# Mutating a minibinder against a PadR family transcriptional regulator

The target is a bacterial PadR family transcriptional regulator.

Target sequence: MLNKELVAASSTPLILSILAEGESYGYEIIQRISELSEEEISWSEGMLYPVLHRLEKEELVTSEWRLMDSGRKRKYYRLNKKGVSALQEEKHQWGIVNNTLNRLWKGSYA

Starting binder sequence: HESKAERRARKLARARRLAKEALEFWPEVSSEYKAFLKNGGSEEELYQIFLEMFWDALDDDEEEEQ

In silico complex, binder last:
């Protein structure tokens, strides 16, 4: 399991990257993170929605309610143009850290 | 069959649980929320901020056919 500080720090690039694959909703985002991390990252809605709220306030994502076949509404989020630019910056920043660590580990990292 | 009032009550209970969870997690790892509390904001105020956030984000029980 990933520690709390890494969960928080990775939340923005994870969510932006998932939304770059296509629009999504809360439960689906949580499921996708768990799937991609082979269950090593387990988010709750209490962790997820504050990040989505901030990203929406920063105008990196937009949301809309949709009526589902069940008669219930579901809030979908999508990446907007500013969000795409923010994702590229996230990739750059995390790439610096990842590349630096990999050089130090000299291939011992499997 | 669940009434409109029952759906609203269930959504509120869920939002309250999530607000408690967020209050236990985010101030520990977020400089923004840490600063809020250090600068005179109360945990009750932060709880209400989270509560409103979850109420607005959770699925459509709020429409209770308004």
């Amino acid at each position: 399991m990933l520690n709390k500080e890494l969960v928080a720090a990775s939340s923005t690039p994870l969510i932006l990257s998932i939304l770059a694959e296509g629009e999504s909703y809360g439960y689906e985002i949580i499921q996708r993170i768990s799937e991609l991390s082979e269950e090593e990252i387990s988010w709750s809605e209490g962790m997820l929605y504050p990040v989505l709220h901030r990203l929406e306030k920063e105008e990196l994502v937009t949301s809309e309610w949709r009526l589902m076949d069940s008669g219930r509404k579901r809030k979908y989020y999508r990446l907007n143009k500013k969000g795409v630019s923010a994702l590229q910056e996230e990739k750059h920043q995390w790439g610096i850290v990842n590349n630096t660590l990999n050089r130090l580990w000299k291939g011992s990292y499997a | 069959h669940e009434s409109k009032a029952e759906r609203r009550a269930r959504k509120l209970a869920r939002a309250r649980r999530l607000a408690k969870e967020a209050l236990e997690f985010w101030p520990e790892v977020s400089s923004e929320y840490k600063a809020f509390l250090k600068n005179g904001g109360s945990e009750e105020e932060l709880y209400q901020i989270f509560l409103e956030m979850f109420w607005d984000a959770l699925d459509d029980d709020e429409e209770e056919e308004q």

Every structure and binding outcome here is a computed prediction, with no experimental measurement behind it.

## 1. S30M

If S30M is made, binding is likely to be far poorer. The binder's Ser30 sits in a loop with no lasting target contact, and the methionine variant cannot be placed reliably on the target. The loop may not accommodate a long hydrophobic side chain, though no contacts confirm that. The starting design remains the reference.

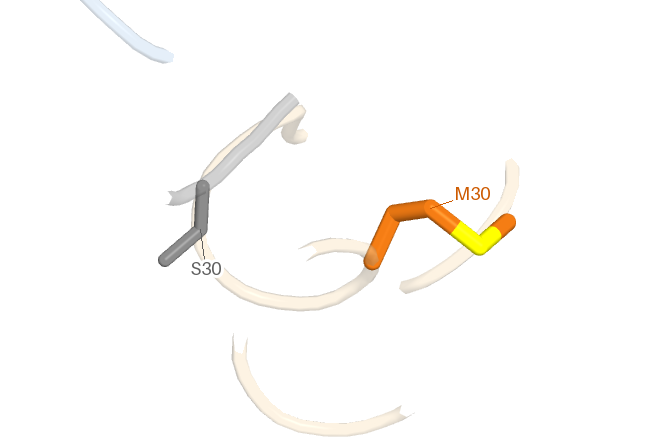
S30M overlaid on the earlier pose, with the old side chain gray and the new one orange; target residues, otherwise blue, are too distant to appear. The close-ups each come from a single predicted structure, whose polar contacts are dashed; the text goes by what most predictions agree on, which may be fewer bonds.

## 2. M53I and D59P

The M53I/D59P variant's predicted grip is tighter than before. In binder helix 3, Ile53 keeps methionine's packing against the target's Pro50 and His53 and adds Tyr49, which the binder's Leu58 now meets too. Loop residue 59 only grazes the target as either aspartate or proline. Better hydrophobic coverage of the tyrosine ring could explain the gain, but so could a stiffer loop. Both mutations carry forward.

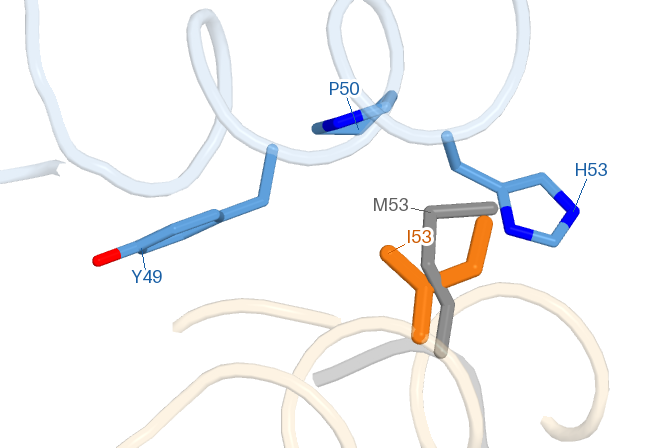
M53I beside the target's Tyr49, Pro50 and His53.

## 3. L18I and F50Y

Introduced into the reference, L18I and F50Y produce a large loss in predicted binding. Binder residue 18, in helix 1, still rests on the target's Glu45, and residue 50, in helix 3, on the target's Pro50. Helix 1 gains contacts with target Gly46 and Met47, while the binder's Leu58 leaves target Tyr49. These modest shifts do not explain so large a drop. Neither mutation is kept.

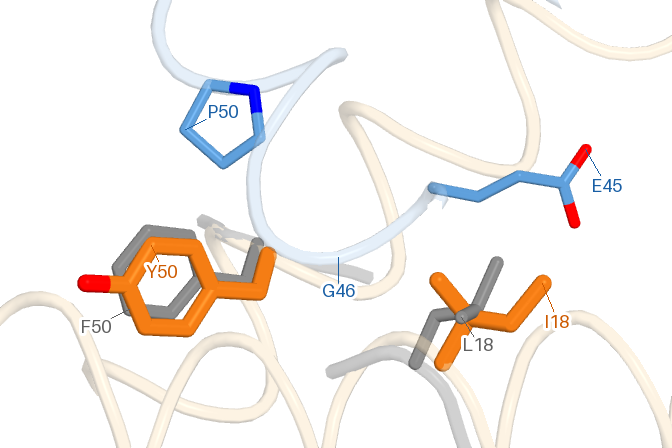
L18I and F50Y with the target's Glu45, Gly46 and Pro50.

## 4. A22Y and L58I

What A22Y and L58I do to modelled binding is weaken it sharply. The binder's Ile58 meets target Tyr49 as leucine did. In helix 1, Ala22 only brushed the target's Gly46 and Pro50, whereas Tyr22 presses on that proline. Meanwhile the binder's Trp26 loses its packing against target Ala8 and Pro50 and its hydrogen bond to the Gly46 backbone. The new ring probably crowds the tryptophan, one helical turn away. The reference stands.

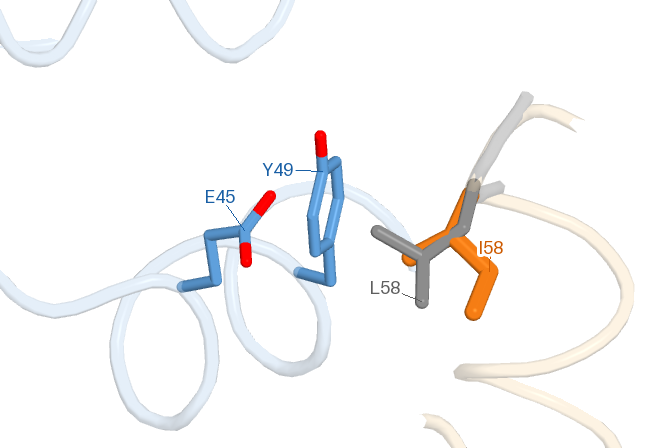
L58I near the target's Glu45 and Tyr49.

## 5. R14M and E32R

The R14M/E32R form is predicted to grip the target about as tightly as the reference. Replacing Arg14 in binder helix 1 removes a salt bridge to target Glu45. In helix 2, Arg32 lies against the target's Arg54, which glutamate hardly reached, bringing like charges together. Either the added packing offsets these costs or the charges matter little. The pair is not carried forward.

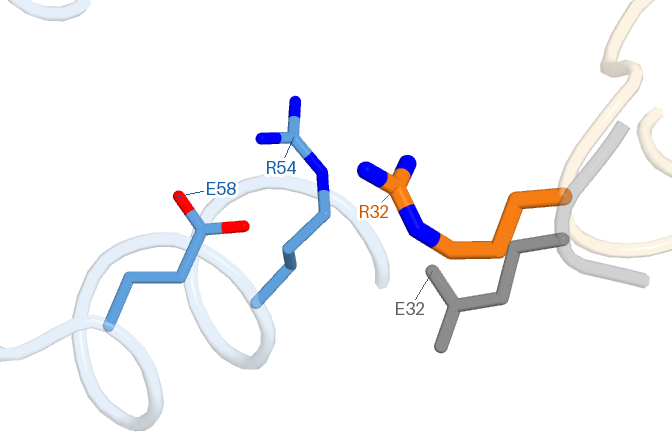
E32R with the target's Arg54 and Glu58.

## 6. E32P and E43R

The E32P/E43R variant is computed to bind more tightly than the reference. The binder's Pro32 only skims target Arg54, as glutamate did, and position 43 in helix 3 has no stable target contact either way. The gains lie elsewhere: binder Glu21 packs against target Gly46 and hydrogen-bonds to its backbone, and the backbone of binder Ser30 bonds to target Glu5. Proline near the start of helix 2 may steady the preceding loop, though its effect is not isolated. This becomes the reference.

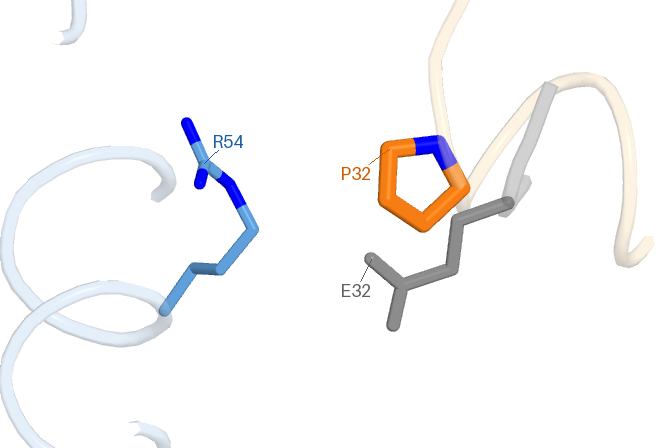
E32P beside the target's Arg54.

## 7. F25Q and P32E

If F25Q and P32E are made, binding is likely to be poorer. Phe25 in binder helix 1 covers the target's Lys4, Val7 and Met47, and polar glutamine holds none of them. The binder's Glu21 also loses its hydrogen bonds to target Ser44 and Gly46, while the restored Glu32 stays peripheral. Uncovering a hydrophobic patch is a plausible cost, although removing the proline may contribute. Both mutations are dropped.

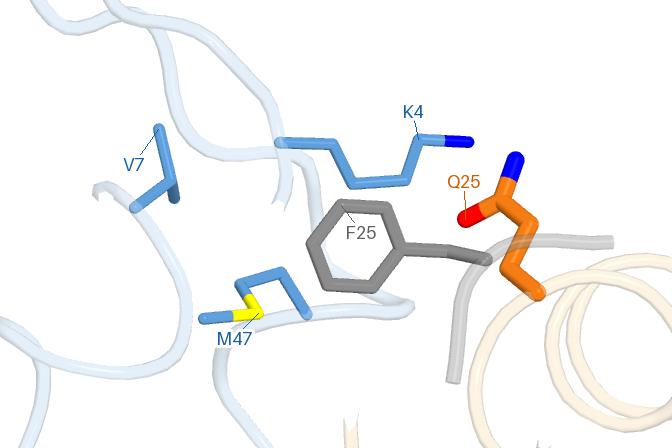
F25Q with the target's Lys4, Val7 and Met47.

## 8. Y33A and P59V

The Y33A/P59V variant's modelled grip is looser than before. Tyr33 in binder helix 2 lies against target Pro50 and hydrogen-bonds to its backbone, and alanine does neither. In the binder's tail, Pro59 rests on target Trp65, which valine scarcely reaches. Proline rings pair well with aromatic faces, so either loss could matter. The reference is unchanged.

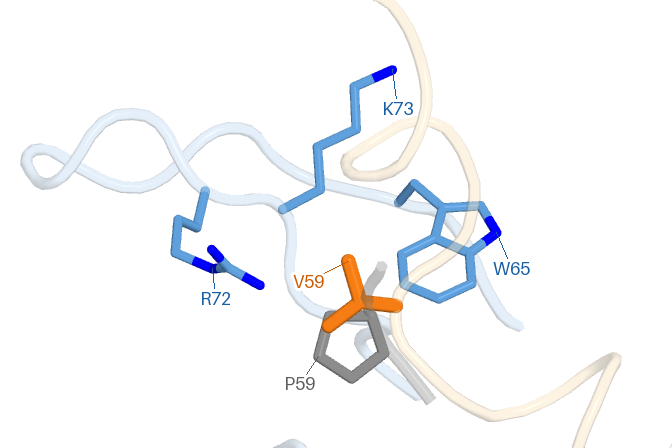
P59V near the target's Trp65, Arg72 and Lys73.

## 9. E28R and E63P

Added to the reference, E28R and E63P produce a steep fall in predicted binding. Glu28 in binder helix 1 sat at the fringe of target Lys4 and Glu5, and arginine puts a positive charge beside that lysine. Pro63 gives the tail a new contact with target Arg72, but the binder's Glu21 and Ser30 lose hydrogen bonds and its Tyr33 loses packing. Charge repulsion may unsettle the interface, or the proline may misdirect the tail. Neither is retained.

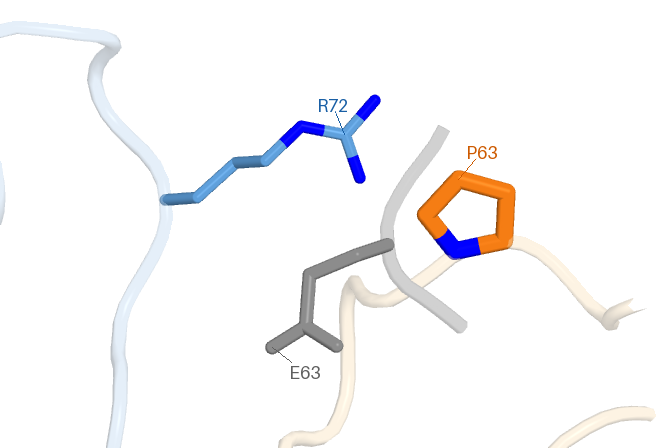
E63P beside the target's Arg72, with the earlier binder overlaid on the new pose.

## 10. S30N and D61E

What S30N and D61E do to predicted binding is leave it about as it is. The binder's Asn30 keeps serine's hydrogen bond to target Glu5, which makes sense because it comes from the binder's backbone. In the tail, Glu61 makes lighter contact with target Arg72 than aspartate did, with no evident net cost. The reference keeps Ser30 and Asp61.

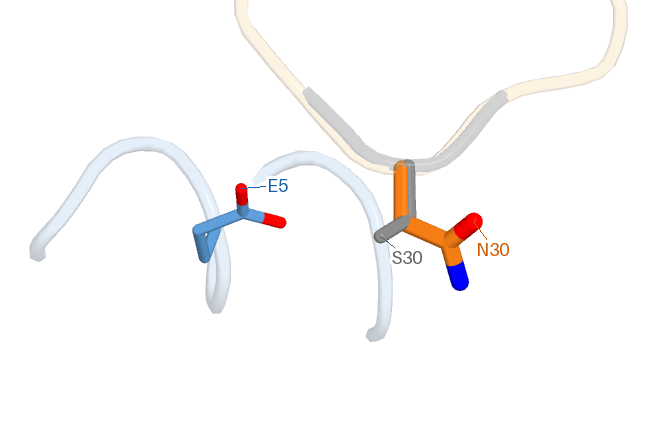
S30N with the target's Glu5.

## 11. F54M

The F54M form is expected to grip the target more tightly. Met54 in binder helix 3 covers the same target residues as phenylalanine: Gly46, Tyr49 and Pro50. Around it, binder Leu18 now reaches target Tyr49, binder Ala22 settles against target Gly46, and the hydrogen bond from binder Trp26 moves from the backbone of Gly46 to that of Met47. A slimmer, flexible side chain seems to let helix 1 seat more snugly. F54M joins the reference.

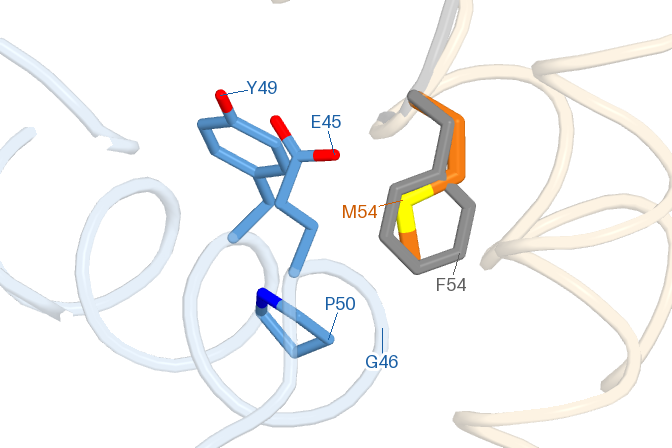
F54M among the target's Glu45, Gly46, Tyr49 and Pro50.

## 12. L18R

The L18R variant is computed to bind less tightly than the reference. The binder's Leu18 spans target Glu45 and Tyr49, whereas arginine makes a salt bridge with the glutamate and gives up the tyrosine. Charged groups pay to shed water, so the new pairing is probably worth less than the lost hydrophobic fit. Leu18 stays.

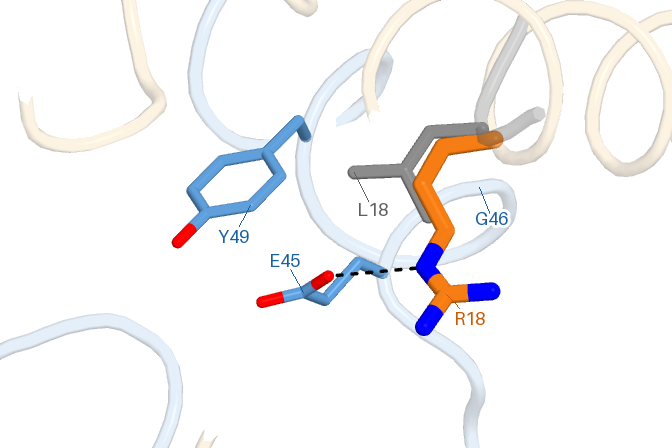
L18R with the target's Glu45, Gly46 and Tyr49.

## 13. L18K and L58W

If L18K and L58W are made, binding is likely to be weaker. Like arginine, the binder's Lys18 pairs with target Glu45 and loses Tyr49. In the binder's loop, Trp58 lies against both of those residues, where leucine made only glancing target contact. The parallel with L18R suggests that losing Leu18 is again costly, though tryptophan's own effect is unknown. Both are discarded.

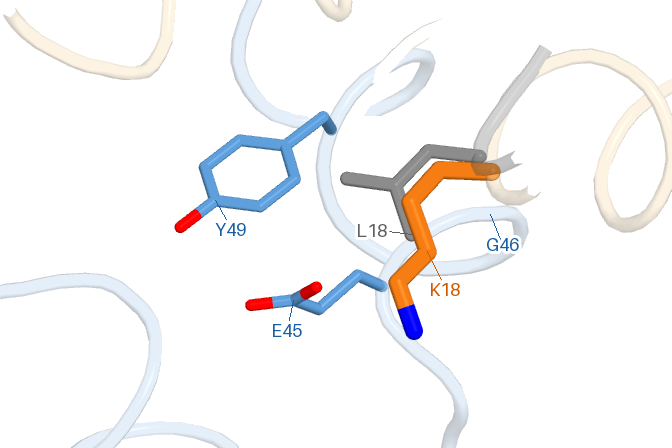
L18K beside the target's Glu45, Gly46 and Tyr49.

## 14. K34P and L58I

The K34P/L58I variant's predicted hold is looser than the reference's. Binder position 34 has no persistent target contact before or after, and residue 58 still just brushes target Tyr49 and Trp65, so the contacts offer no explanation. Proline lacks a backbone NH and, this far into helix 2, may distort it. The reference stands.

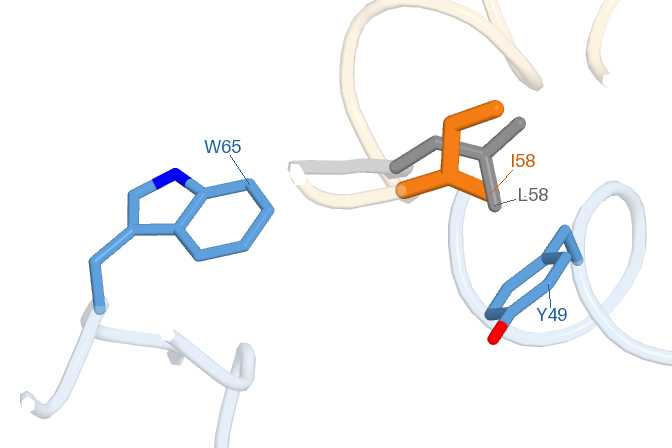
L58I near the target's Tyr49 and Trp65.

## 15. A22M and E28H

Introduced together, A22M and E28H produce a large loss in modelled binding. The binder's His28 remains as peripheral as glutamate. Met22 extends from target Gly46 onto Pro50, while binder Met54 loses Gly46 and binder Leu18 loses target Tyr49. The tail's Glu64 also ends up near the like-charged target Glu45. As with A22Y, crowding is a likely cause, although neither mutation is tested alone. The pair is dropped.

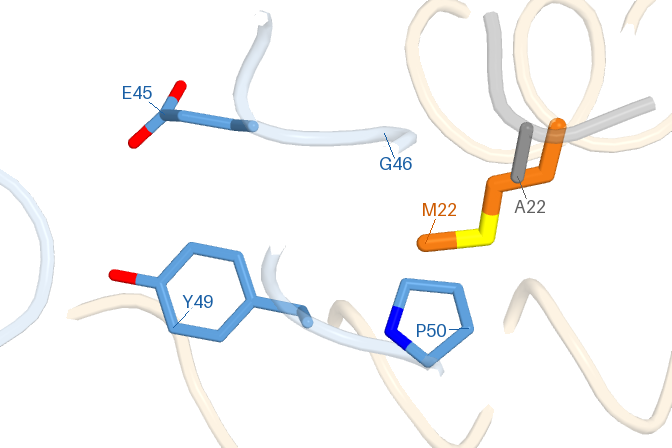
A22M among the target's Glu45, Gly46, Tyr49 and Pro50.

## 16. Y33Q and E63Y

Y33Q and E63Y leave predicted binding roughly where it is. The binder's Gln33 gives up tyrosine's contact with target Pro50. In the tail, Tyr63 still lies against target Arg72 but cannot make glutamate's salt bridge. Aromatic rings can interact favorably with arginine, so this may compensate, or both lost contacts may be dispensable. Neither mutation is adopted.

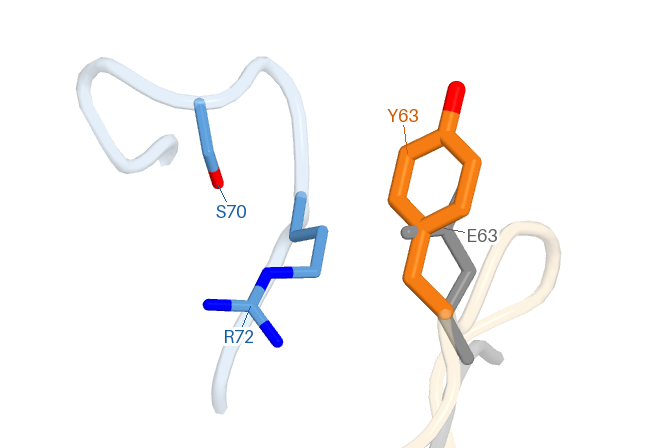
E63Y with the target's Ser70 and Arg72.

## 17. P32E and I53M

The P32E/I53M form, which restores two starting residues, is expected to grip less tightly. The binder's Met53 keeps target Pro50 and His53 but loses Tyr49. Binder residue 32 has no lasting contact in either form, yet Ser30 loses its hydrogen bond to target Glu5, and Tyr33 leaves target Pro50. A salt bridge gained between binder Glu28 and target Lys4 apparently does not make up for this. The result fits the earlier gains without separating the two mutations, and the reference stays.

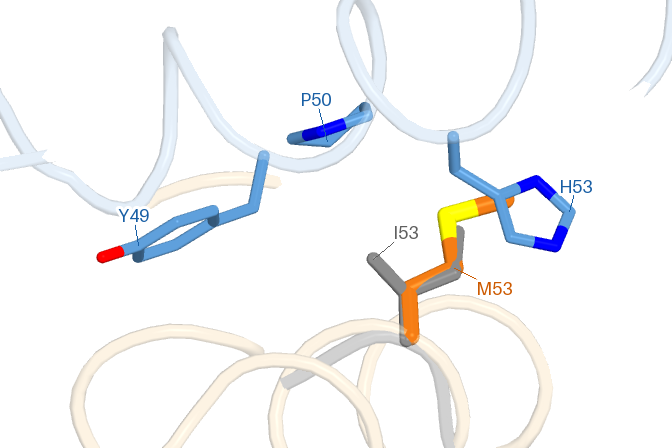
I53M beside the target's Tyr49, Pro50 and His53.

## What this target wants from a binder

The best design is variant 11, which carries E32P, E43R, M53I, F54M and D59P and is predicted to bind far better than the start.

Final sequence: HESKAERRARKLARARRLAKEALEFWPEVSSPYKAFLKNGGSREELYQIFLEIMWDALPDDEEEEQ

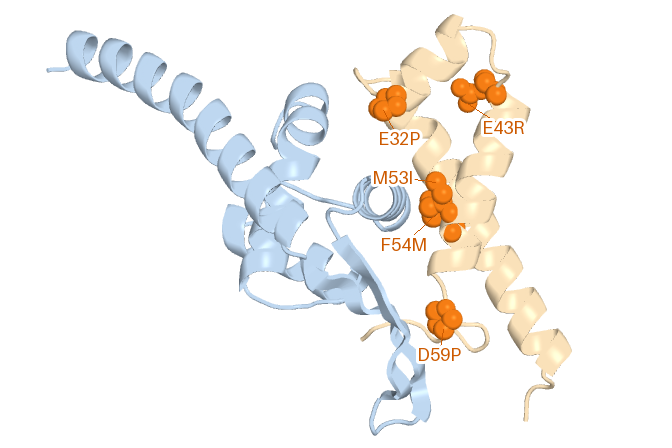
The final complex, with the target pale blue, the binder pale orange and side chains that differ from the start as orange spheres.

The predictions favor a close hydrophobic fit around the target's Gly46, Tyr49 and Pro50. On the binder, that means leucine at 18, a small residue at 22, branched isoleucine at 53 and flexible methionine at 54, with Phe50 alongside. The binder's aromatic Phe25 and Trp26, together with Val29, extend this surface over the target's Lys4, Val7, Ala8 and Met47.

Around that core, binder Glu21 and the Ser30 backbone supply hydrogen bonds, with a small polar side chain suiting position 30. Prolines at binder positions 32 and 59 accompany gains, though always with a second mutation. The salt bridges from binder Arg14 and Glu63 appear more negotiable.

The predictions argue against methionine at binder position 30 and against trading Leu18 for a salt bridge. Less certainly, since the evidence comes from paired mutations, they also disfavor bulk at 22, a polar residue at 25, proline at 34 and positive charge facing the target's Lys4.